Scientist: The target is nuclear transport factor 2 from Dictyostelium discoideum: MQSVDPQVVGVGKQFVEHYYGIFDSNRAGLTQIYQQQTTLTWEGKFLSGADAIVKHIVELPFQQTNRKINSIDCQQTYQPGIMITVTGTLIIDGEAKNQLKFVQVFNLASNNGSFLLINDFFRLVLD

The starting binder is an antibody Fv: VH: EVQLVQSGAEVKKPGESLKISCKASGYYFMSYWINWVRQMPGKGLEWMGRIFPGWSDTNYAGKFKDQVTISADKSISTAYLQWSSLKASDTAMYYCARHYNEHIGYFDYWGQGTLVTVSS VL: DIQMTQSPSSLSASVGDRVTITCRASQDIRNYLNWYQQKPGKAPKLLIYWASYYQTGVPSRFSGSGSGTDFTFTISSLQPEDIATYYCQQYKNLPYTFGQGTKVEIK

Predicted starting complex, target first:
């Protein structure tokens, strides 16, 4: 039967829940997730390294986000690691009338029994 | 550790109002749906509806729409199920349960249940 | 609403037996199906999601298969602690709906 290893799905789901829990409650706390080697492409803008990435995220022109997650897809990579694709809808500053669809892709590399965020892609999905 | 702790058992008469609670801890309350599930004595599970506390967005199963109100208080991480006028047929066990996303939309943590008895 | 029909409604089997429960959806739900175990006096517990993915900590004797409208839940070697009612649940469309349950007993 063709299927993804449930342990890979479990790890990916836990990472997504942890990441967005921090982002949506206090995004300055993402300093614990982003690494020196991490790269982020945010709406086409390329950023490298934890300091630049977290500064960009903290300085976004809003106070708070909340999001509903639609899908989380995970695959093991040959690096080894886990590639994660997330789709969902978010609102900014409690404005539920202005729902924004998004996609985000995370690439986690395996490191000494844990996983490190290496690549991150965020896009709003326009109609 | 994730926990959903429900309010205690209730014994009520027809026509009385009731509000039962589901207090969440160990996770970011605003990011998860809270569902309410009814189990009538000797019967199976019925999904009643859900709330997304981050947006106060609700969905109800048709048979429960306008029969109950689902709400949440974000400040104390608590969801509620409420009747304005109970019927004897509301006698059941009521569970709350959370889920995160539609694609892998399973209820991973459940409350212990609240037994509601409505005697005529 | 999507109707979920389980078969059988109840069964009795010996320790070590292979137990099979089926669940049929009234329309195509792809893989949007979960299996729950409910022991007497307890809240339901998730065993299987996405038709065949097992939850962390679930014993390997439990498995799920199928897609579309026909799904199967299997206990490869029934144990005394598996006495419970088992429910399938679809989440393709609102309202979410459960099967009527299958009560499993030991002979």
């Amino acid at each position: 039967m063709q299927s993804v290893d449930p342990q890979v799905v479990g790890v990916g789901k836990q990472f997504v829940e942890h990441y967005y829990g921090i982002f949506d409650s206090n995004r300055a706390g993402l300093t614990q997730i982003y690494q020196q080697q991490t790269t982020l492409t945010w709406e086409g803008k390329f950023l490298s390294g934890a300091d630049a990435i977290v500064k960009h995220i903290v300085e976004l022109p809003f106070q708070q986000t909340n999001r509903k997650i639609n899908s989380i897809d995970c695959q093991q990579t040959y690096q080894p690691g886990i590639m994660i694709t997330v789709t969902g809808t978010l609102i900014i500053d409690g404005e539920a009338k202005n729902q924004l669809k998004f996609v985000q892709v995370f690439n986690l590399a395996s490191n000494n029994g844990s996983f490190l965020l290496i690549n991150d892609f965020f896009r709003l999905v326009l109609d | 550790e994730v926990q959903l702790v429900q309010s205690g058992a209730e014994v009520k008469k027809p026509g009385e109002s009731l509000k039962i609670s589901c207090k969440a801890s160990g996770y970011y309350f605003m990011s998860y749906w809270i569902n309410w599930v009814r189990q009538m004595p000797g019967k199976g599970l019925e999904w009643m509806g859900r709330i997304f506390p981050g947006w106060s967005d609700t969905n109800y199963a048709g048979k429960f729409k306008d029969q109950v109100t689902i709400s949440a208080d974000k400040s104390i991480s608590t969801a509620y199920l409420q009747w304005s006028s109970l019927k004897a047929s509301d006698t059941a066990m009521y569970y709350c349960a959370r889920h995160y996303n539609e694609h892998i939309g399973y209820f991973d943590y459940w409350g212990q249940g609240t037994l509601v008895t409505v005697s005529s | 609403d999507i109707q979920m029909t389980q078969s059988p409604s109840s069964l009795s089997a010996s320790v070590g037996d292979r137990v099979t429960i089926t669940c049929r959806a009234s329309q195509d739900i792809r893989n949007y199906l979960n299996w729950y175990q409910q022991k007497p006096g307890k809240a339901p517990k998730l065993l299987i999601y996405w038709a065949s993915y097992y939850q962390t900590g679930v014993p390997s004797r439990f498995s799920g298969s199928g897609s579309g409208t026909d799904f199967t839940f299997t206990i490869s070697s029934l144990q005394p602690e598996d006495i419970a009612t088992y429910y399938c649940q679809q989440y393709k469309n609102l309202p979410y709906t459960f099967g009527q349950g299958t009560k499993v007993e030991i002979k």

Where do they meet?

Colleague: All structures and binding effects here are computed predictions, not experimental findings. Numbering runs sequentially along each chain, and binder residues are marked VH or VL.

VH Trp33, Phe52, Trp55 and Asp57 gather around Lys68 on a target strand, while CDR-H3 follows target Ile69 to Ile72. On the target's helical surface, CDR-H1 meets Glu17 and Asp24, CDR-H3 reaches Lys13, and CDR-L2 covers Pro6 and Val9.

Scientist: How does VH p.Tyr32Arg change affinity for the target?

Colleague: It probably lowers it sharply. This CDR-H1 tyrosine lies against target Glu17 and hydrogen-bonds to it. Arginine could in principle pair with glutamate, but the mutant has no reliable modelled placement, suggesting that charge cannot substitute for the phenol ring.

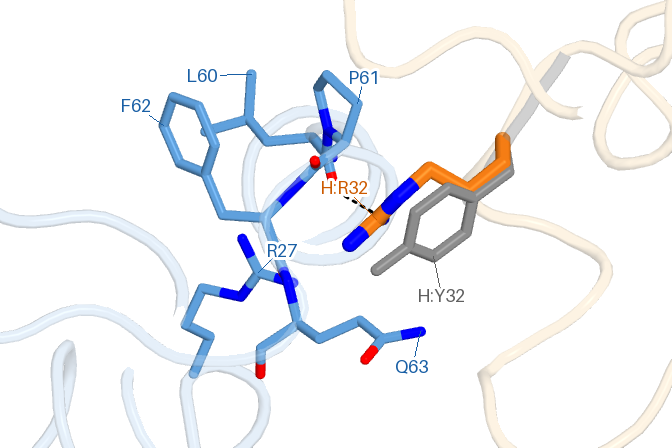
VH p.Tyr32Arg, with the old side chain gray, the new one orange, and target residues including Arg27 and Phe62 blue. These views use one predicted model apiece and draw its polar contacts as dashes; the text counts only contacts that most of the models share.

Scientist: Claim: VH p.Trp55Ser binds better than the parent sequence. Agree or disagree?

Colleague: Disagree; predicted binding is far worse. The CDR-H2 tryptophan spreads across target Asn66, Lys68, Thr89, Leu90 and Ile91. Serine is presumably too small to cover those strands, and the docking becomes uncertain.

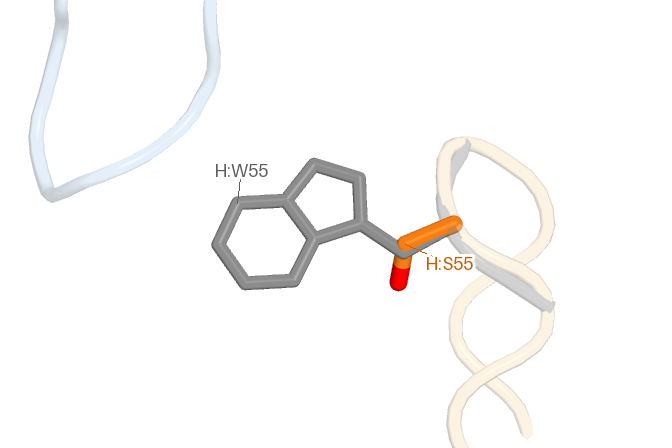
Close-up of VH p.Trp55Ser.

Scientist: How does VH p.Met30Leu look for binding?

Colleague: Mildly promising: predicted binding improves slightly. This CDR-H1 methionine grazes target Asn66, and leucine only brushes Gln64 and Asn66. Elsewhere, VL Tyr53 gains contact with target Pro6, but nothing clearly explains the improvement. Leucine joins the parent sequence.

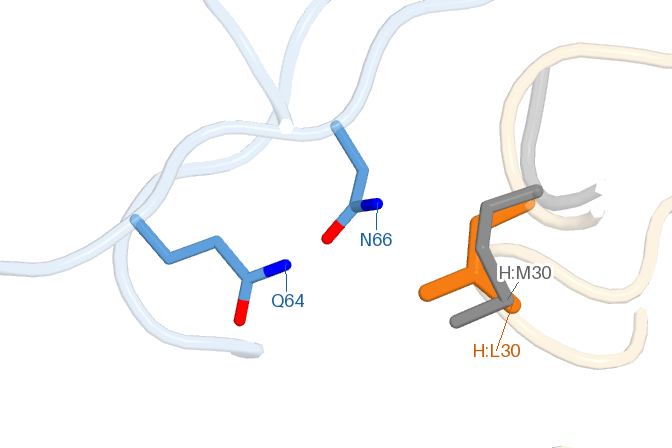
VH p.Met30Leu beside target Gln64 and Asn66.

Scientist: What does VL p.Tyr53Gln do to affinity?

Colleague: It probably lowers it greatly. In CDR-L2, tyrosine rests on target Pro6 and Val9 and hydrogen-bonds to the Val4 backbone. Glutamine yields no dependable complex, perhaps because this nonpolar patch needs a broad ring.

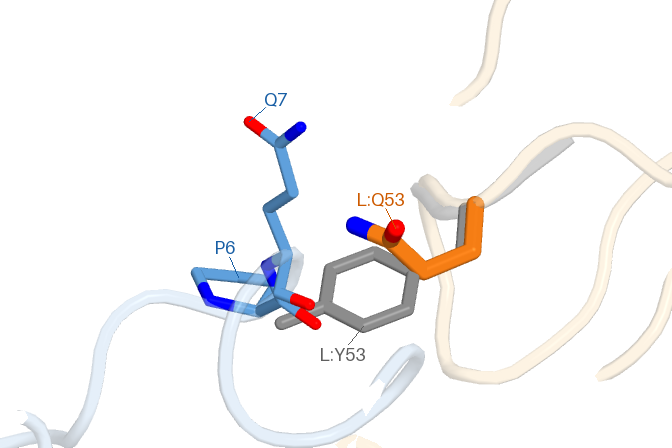
VL p.Tyr53Gln with target Pro6 and Gln7.

Scientist: Suppose I claim VH p.His103Gly improves on the parent sequence. Do you agree?

Colleague: No, it is expected to bind far worse. This CDR-H3 histidine contacts target Asn70 and Ser71, with hydrogen bonding to Asn70 that includes backbone pairing. Glycine removes the side chain and may loosen the loop, and no convincing bound arrangement emerges.

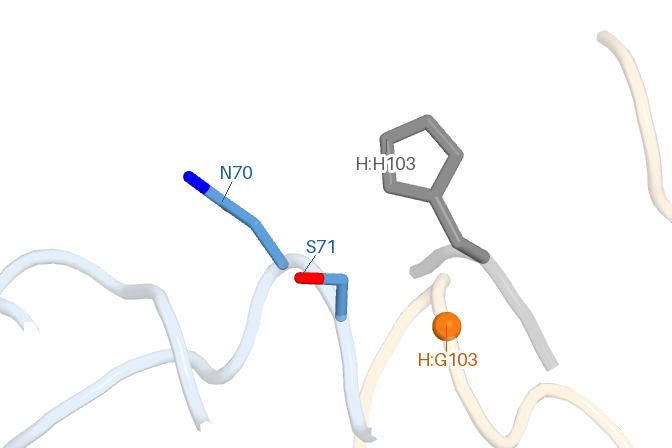
VH p.His103Gly beside target Asn70 and Ser71.

Scientist: How does binding look with VH p.Glu102His?

Colleague: Poor; it deteriorates badly in the prediction. The glutamate's backbone pairs with that of target Ile69, whereas the histidine mutant cannot be placed reliably. Histidine has the same backbone groups, so that contact alone does not explain the loss.

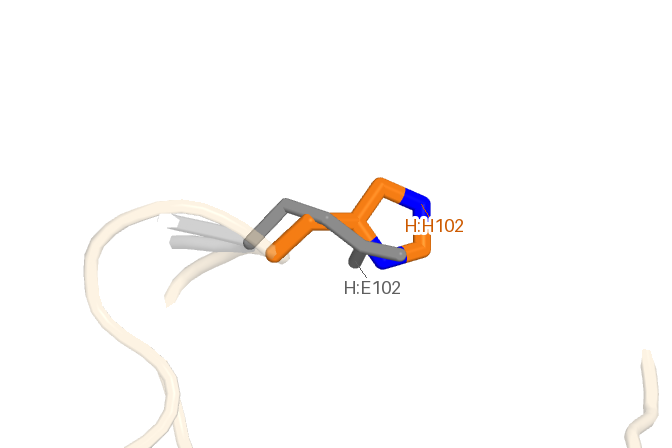
Close-up of VH p.Glu102His.

Scientist: How does VL p.Tyr49His change affinity?

Colleague: A large drop is predicted. This framework tyrosine only skims target Pro6, Val9, Gly10 and Lys13, yet histidine leaves the binding mode unresolved. The larger ring may support neighbouring loops, though the light contacts cannot establish that.

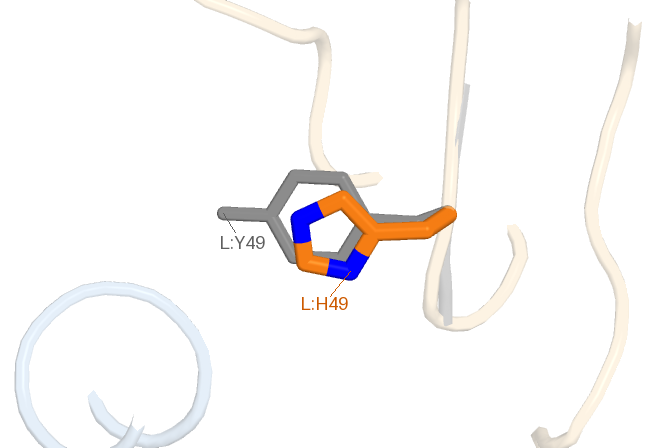
Close-up of VL p.Tyr49His.

Scientist: Claim: the VH p.Tyr32Lys mutant beats the parent sequence. Agree or disagree?

Colleague: Disagree; computed binding is far worse. The replacement gives up tyrosine's packing and hydrogen bond with target Glu17, and no trustworthy complex results. With arginine faring similarly, the ring and its hydroxyl seem to matter more than an opposite charge.

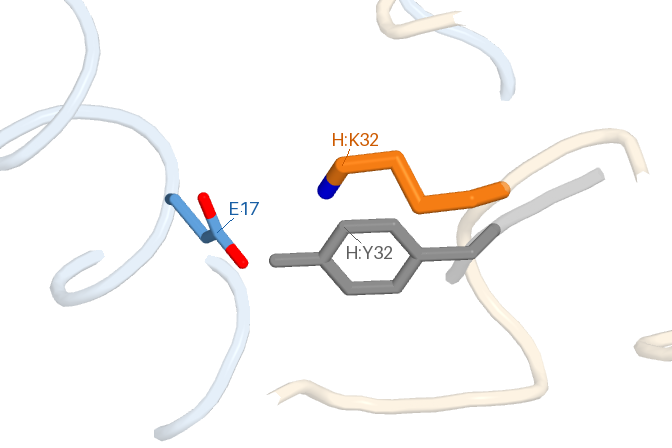
VH p.Tyr32Lys beside target Glu17.

Scientist: How does VH p.Asn101Asp look for binding?

Colleague: Promising: predicted binding improves. Asparagine in CDR-H3 sits against target Ile69. Aspartate keeps that contact, touches Ile72 and forms a salt bridge with Lys13. Adding a complementary charge without extra bulk plausibly explains the gain.

Nearby, VH Tyr100 reaches target Val16 and VH His103 hydrogen-bonds to the target Ile72 backbone. Some contacts go, including VH Tyr106 against target Lys13. The parent sequence now carries VH Leu30 and Asp101.

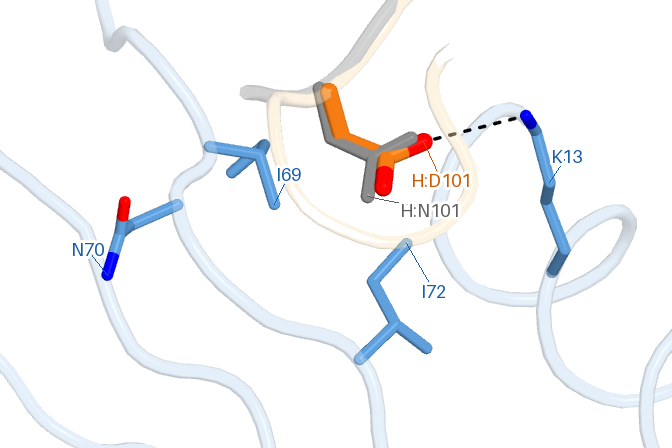
VH p.Asn101Asp with target Lys13, Ile69, Asn70 and Ile72.

Scientist: What happens to affinity with VH p.Ser31Trp?

Colleague: It probably falls steeply. This small CDR-H1 serine makes only glancing contact with target Asp24 and Arg67. With tryptophan the antibody's position is uncertain, possibly because the bulky ring crowds the loop.

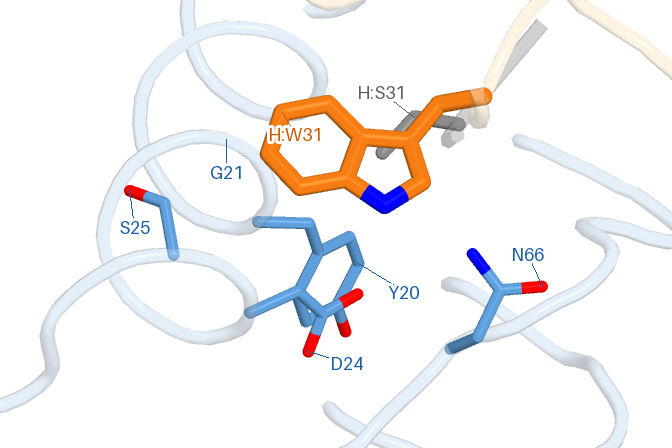
VH p.Ser31Trp with target Tyr20, Gly21, Asp24, Ser25 and Asn66.

Scientist: Would you agree that VH p.Ile104Met binds better than the parent sequence?

Colleague: No, it is predicted to bind worse. This CDR-H3 isoleucine leans on target Lys13 and hydrogen-bonds to it through its own backbone. Methionine holds no consistent target contact, and the salt bridge from VH Asp101 disappears despite added contacts elsewhere. The more flexible side chain may position that lysine less well.

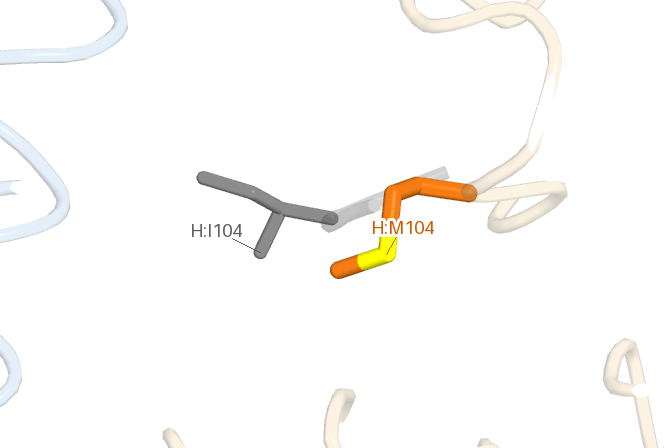
Close-up of VH p.Ile104Met.

Scientist: How does VH p.Ser31Thr look?

Colleague: Poor; modelled binding deteriorates greatly. Threonine brushes target Asp24 and Arg67 as serine does, plus Tyr20. However, VH Tyr28 loses its packing against target Asp24 and Ser25 and its hydrogen bond to the Asp24 backbone. Together with the tryptophan mutant, this suggests too little room for even an extra methyl group.

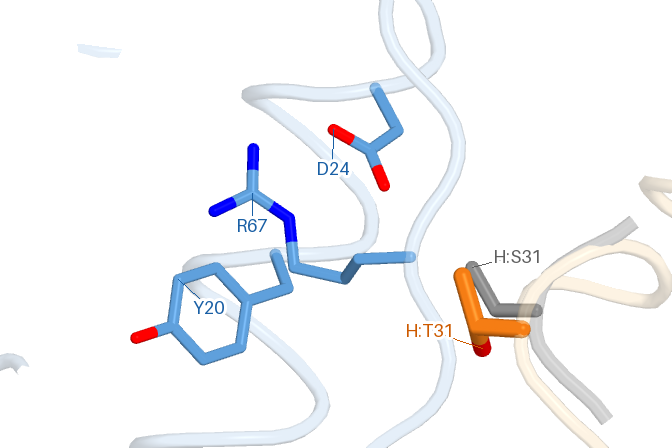
VH p.Ser31Thr beside target Tyr20, Asp24 and Arg67.

Scientist: How does VH p.Ile104Tyr change affinity?

Colleague: It is expected to stay about the same. Tyrosine keeps the backbone hydrogen bond to target Lys13 but lies against Val9 instead of the lysine. VH Arg98 also gains a salt bridge with target Glu17. Gains and losses apparently balance, and the parent sequence keeps isoleucine.

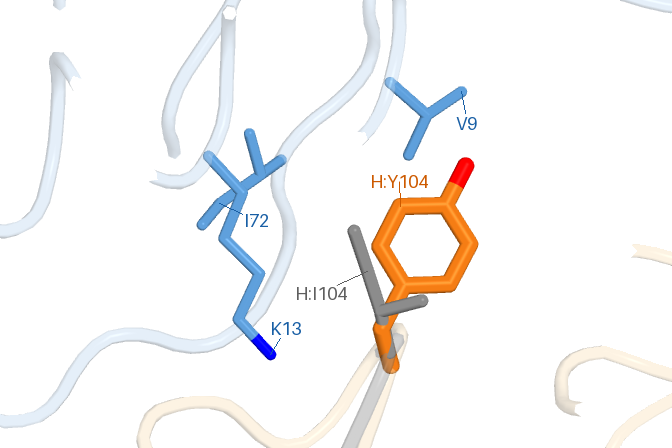
VH p.Ile104Tyr with target Val9, Lys13 and Ile72.

Scientist: Claim: VH p.Ile104Phe binds better than the parent sequence. Agree or disagree?

Colleague: Agree, predicted binding is better. Phenylalanine lacks isoleucine's backbone hydrogen bond but covers both target Val9 and Lys13, and VH Tyr106 regains contact with that lysine. Its nonpolar ring plausibly suits valine and lysine's hydrocarbon stem. Tyrosine does not span both, perhaps because its hydroxyl shifts the ring. This replacement is kept.

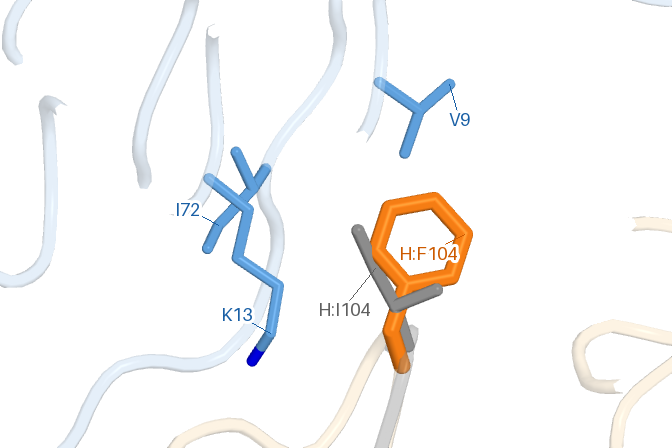
VH p.Ile104Phe with target Val9, Lys13 and Ile72.

Scientist: Which design ranks highest overall?

Colleague: The one combining VH p.Met30Leu, p.Asn101Asp and p.Ile104Phe, which has a confidently modelled interface and far better predicted binding than the start: VH: EVQLVQSGAEVKKPGESLKISCKASGYYFLSYWINWVRQMPGKGLEWMGRIFPGWSDTNYAGKFKDQVTISADKSISTAYLQWSSLKASDTAMYYCARHYDEHFGYFDYWGQGTLVTVSS VL: DIQMTQSPSSLSASVGDRVTITCRASQDIRNYLNWYQQKPGKAPKLLIYWASYYQTGVPSRFSGSGSGTDFTFTISSLQPEDIATYYCQQYKNLPYTFGQGTKVEIK

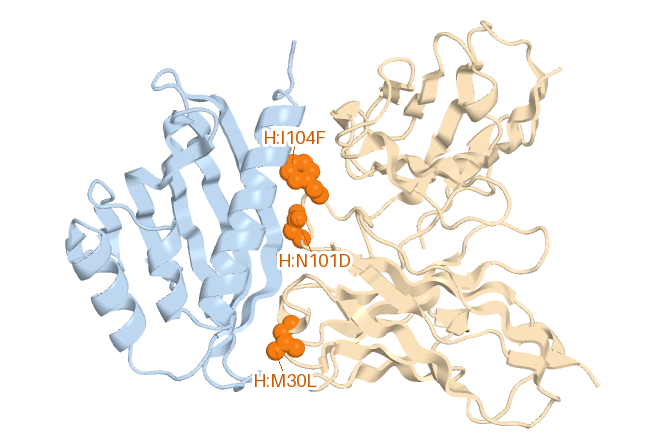
The whole final complex, with the target pale blue, the binder pale orange and the side chains that differ from the start as orange spheres.

Scientist: What does this target want from a binder?

Colleague: The predictions favor aromatic coverage: VH Trp55 across the target strands, VH Tyr32 against target Glu17, and VL Tyr53 over target Pro6 and Val9, with VL Tyr49 alongside. Around target Lys13, they favor a short acidic side chain at VH 101 and a nonpolar ring at VH 104. They also favor keeping VH Glu102 and His103, whose backbones pair with target Ile69 and Asn70, and slightly prefer leucine at VH 30.

They disfavor enlarging VH Ser31, putting a positive charge at VH 32, using methionine at VH 104, or trading the interface rings for smaller side chains.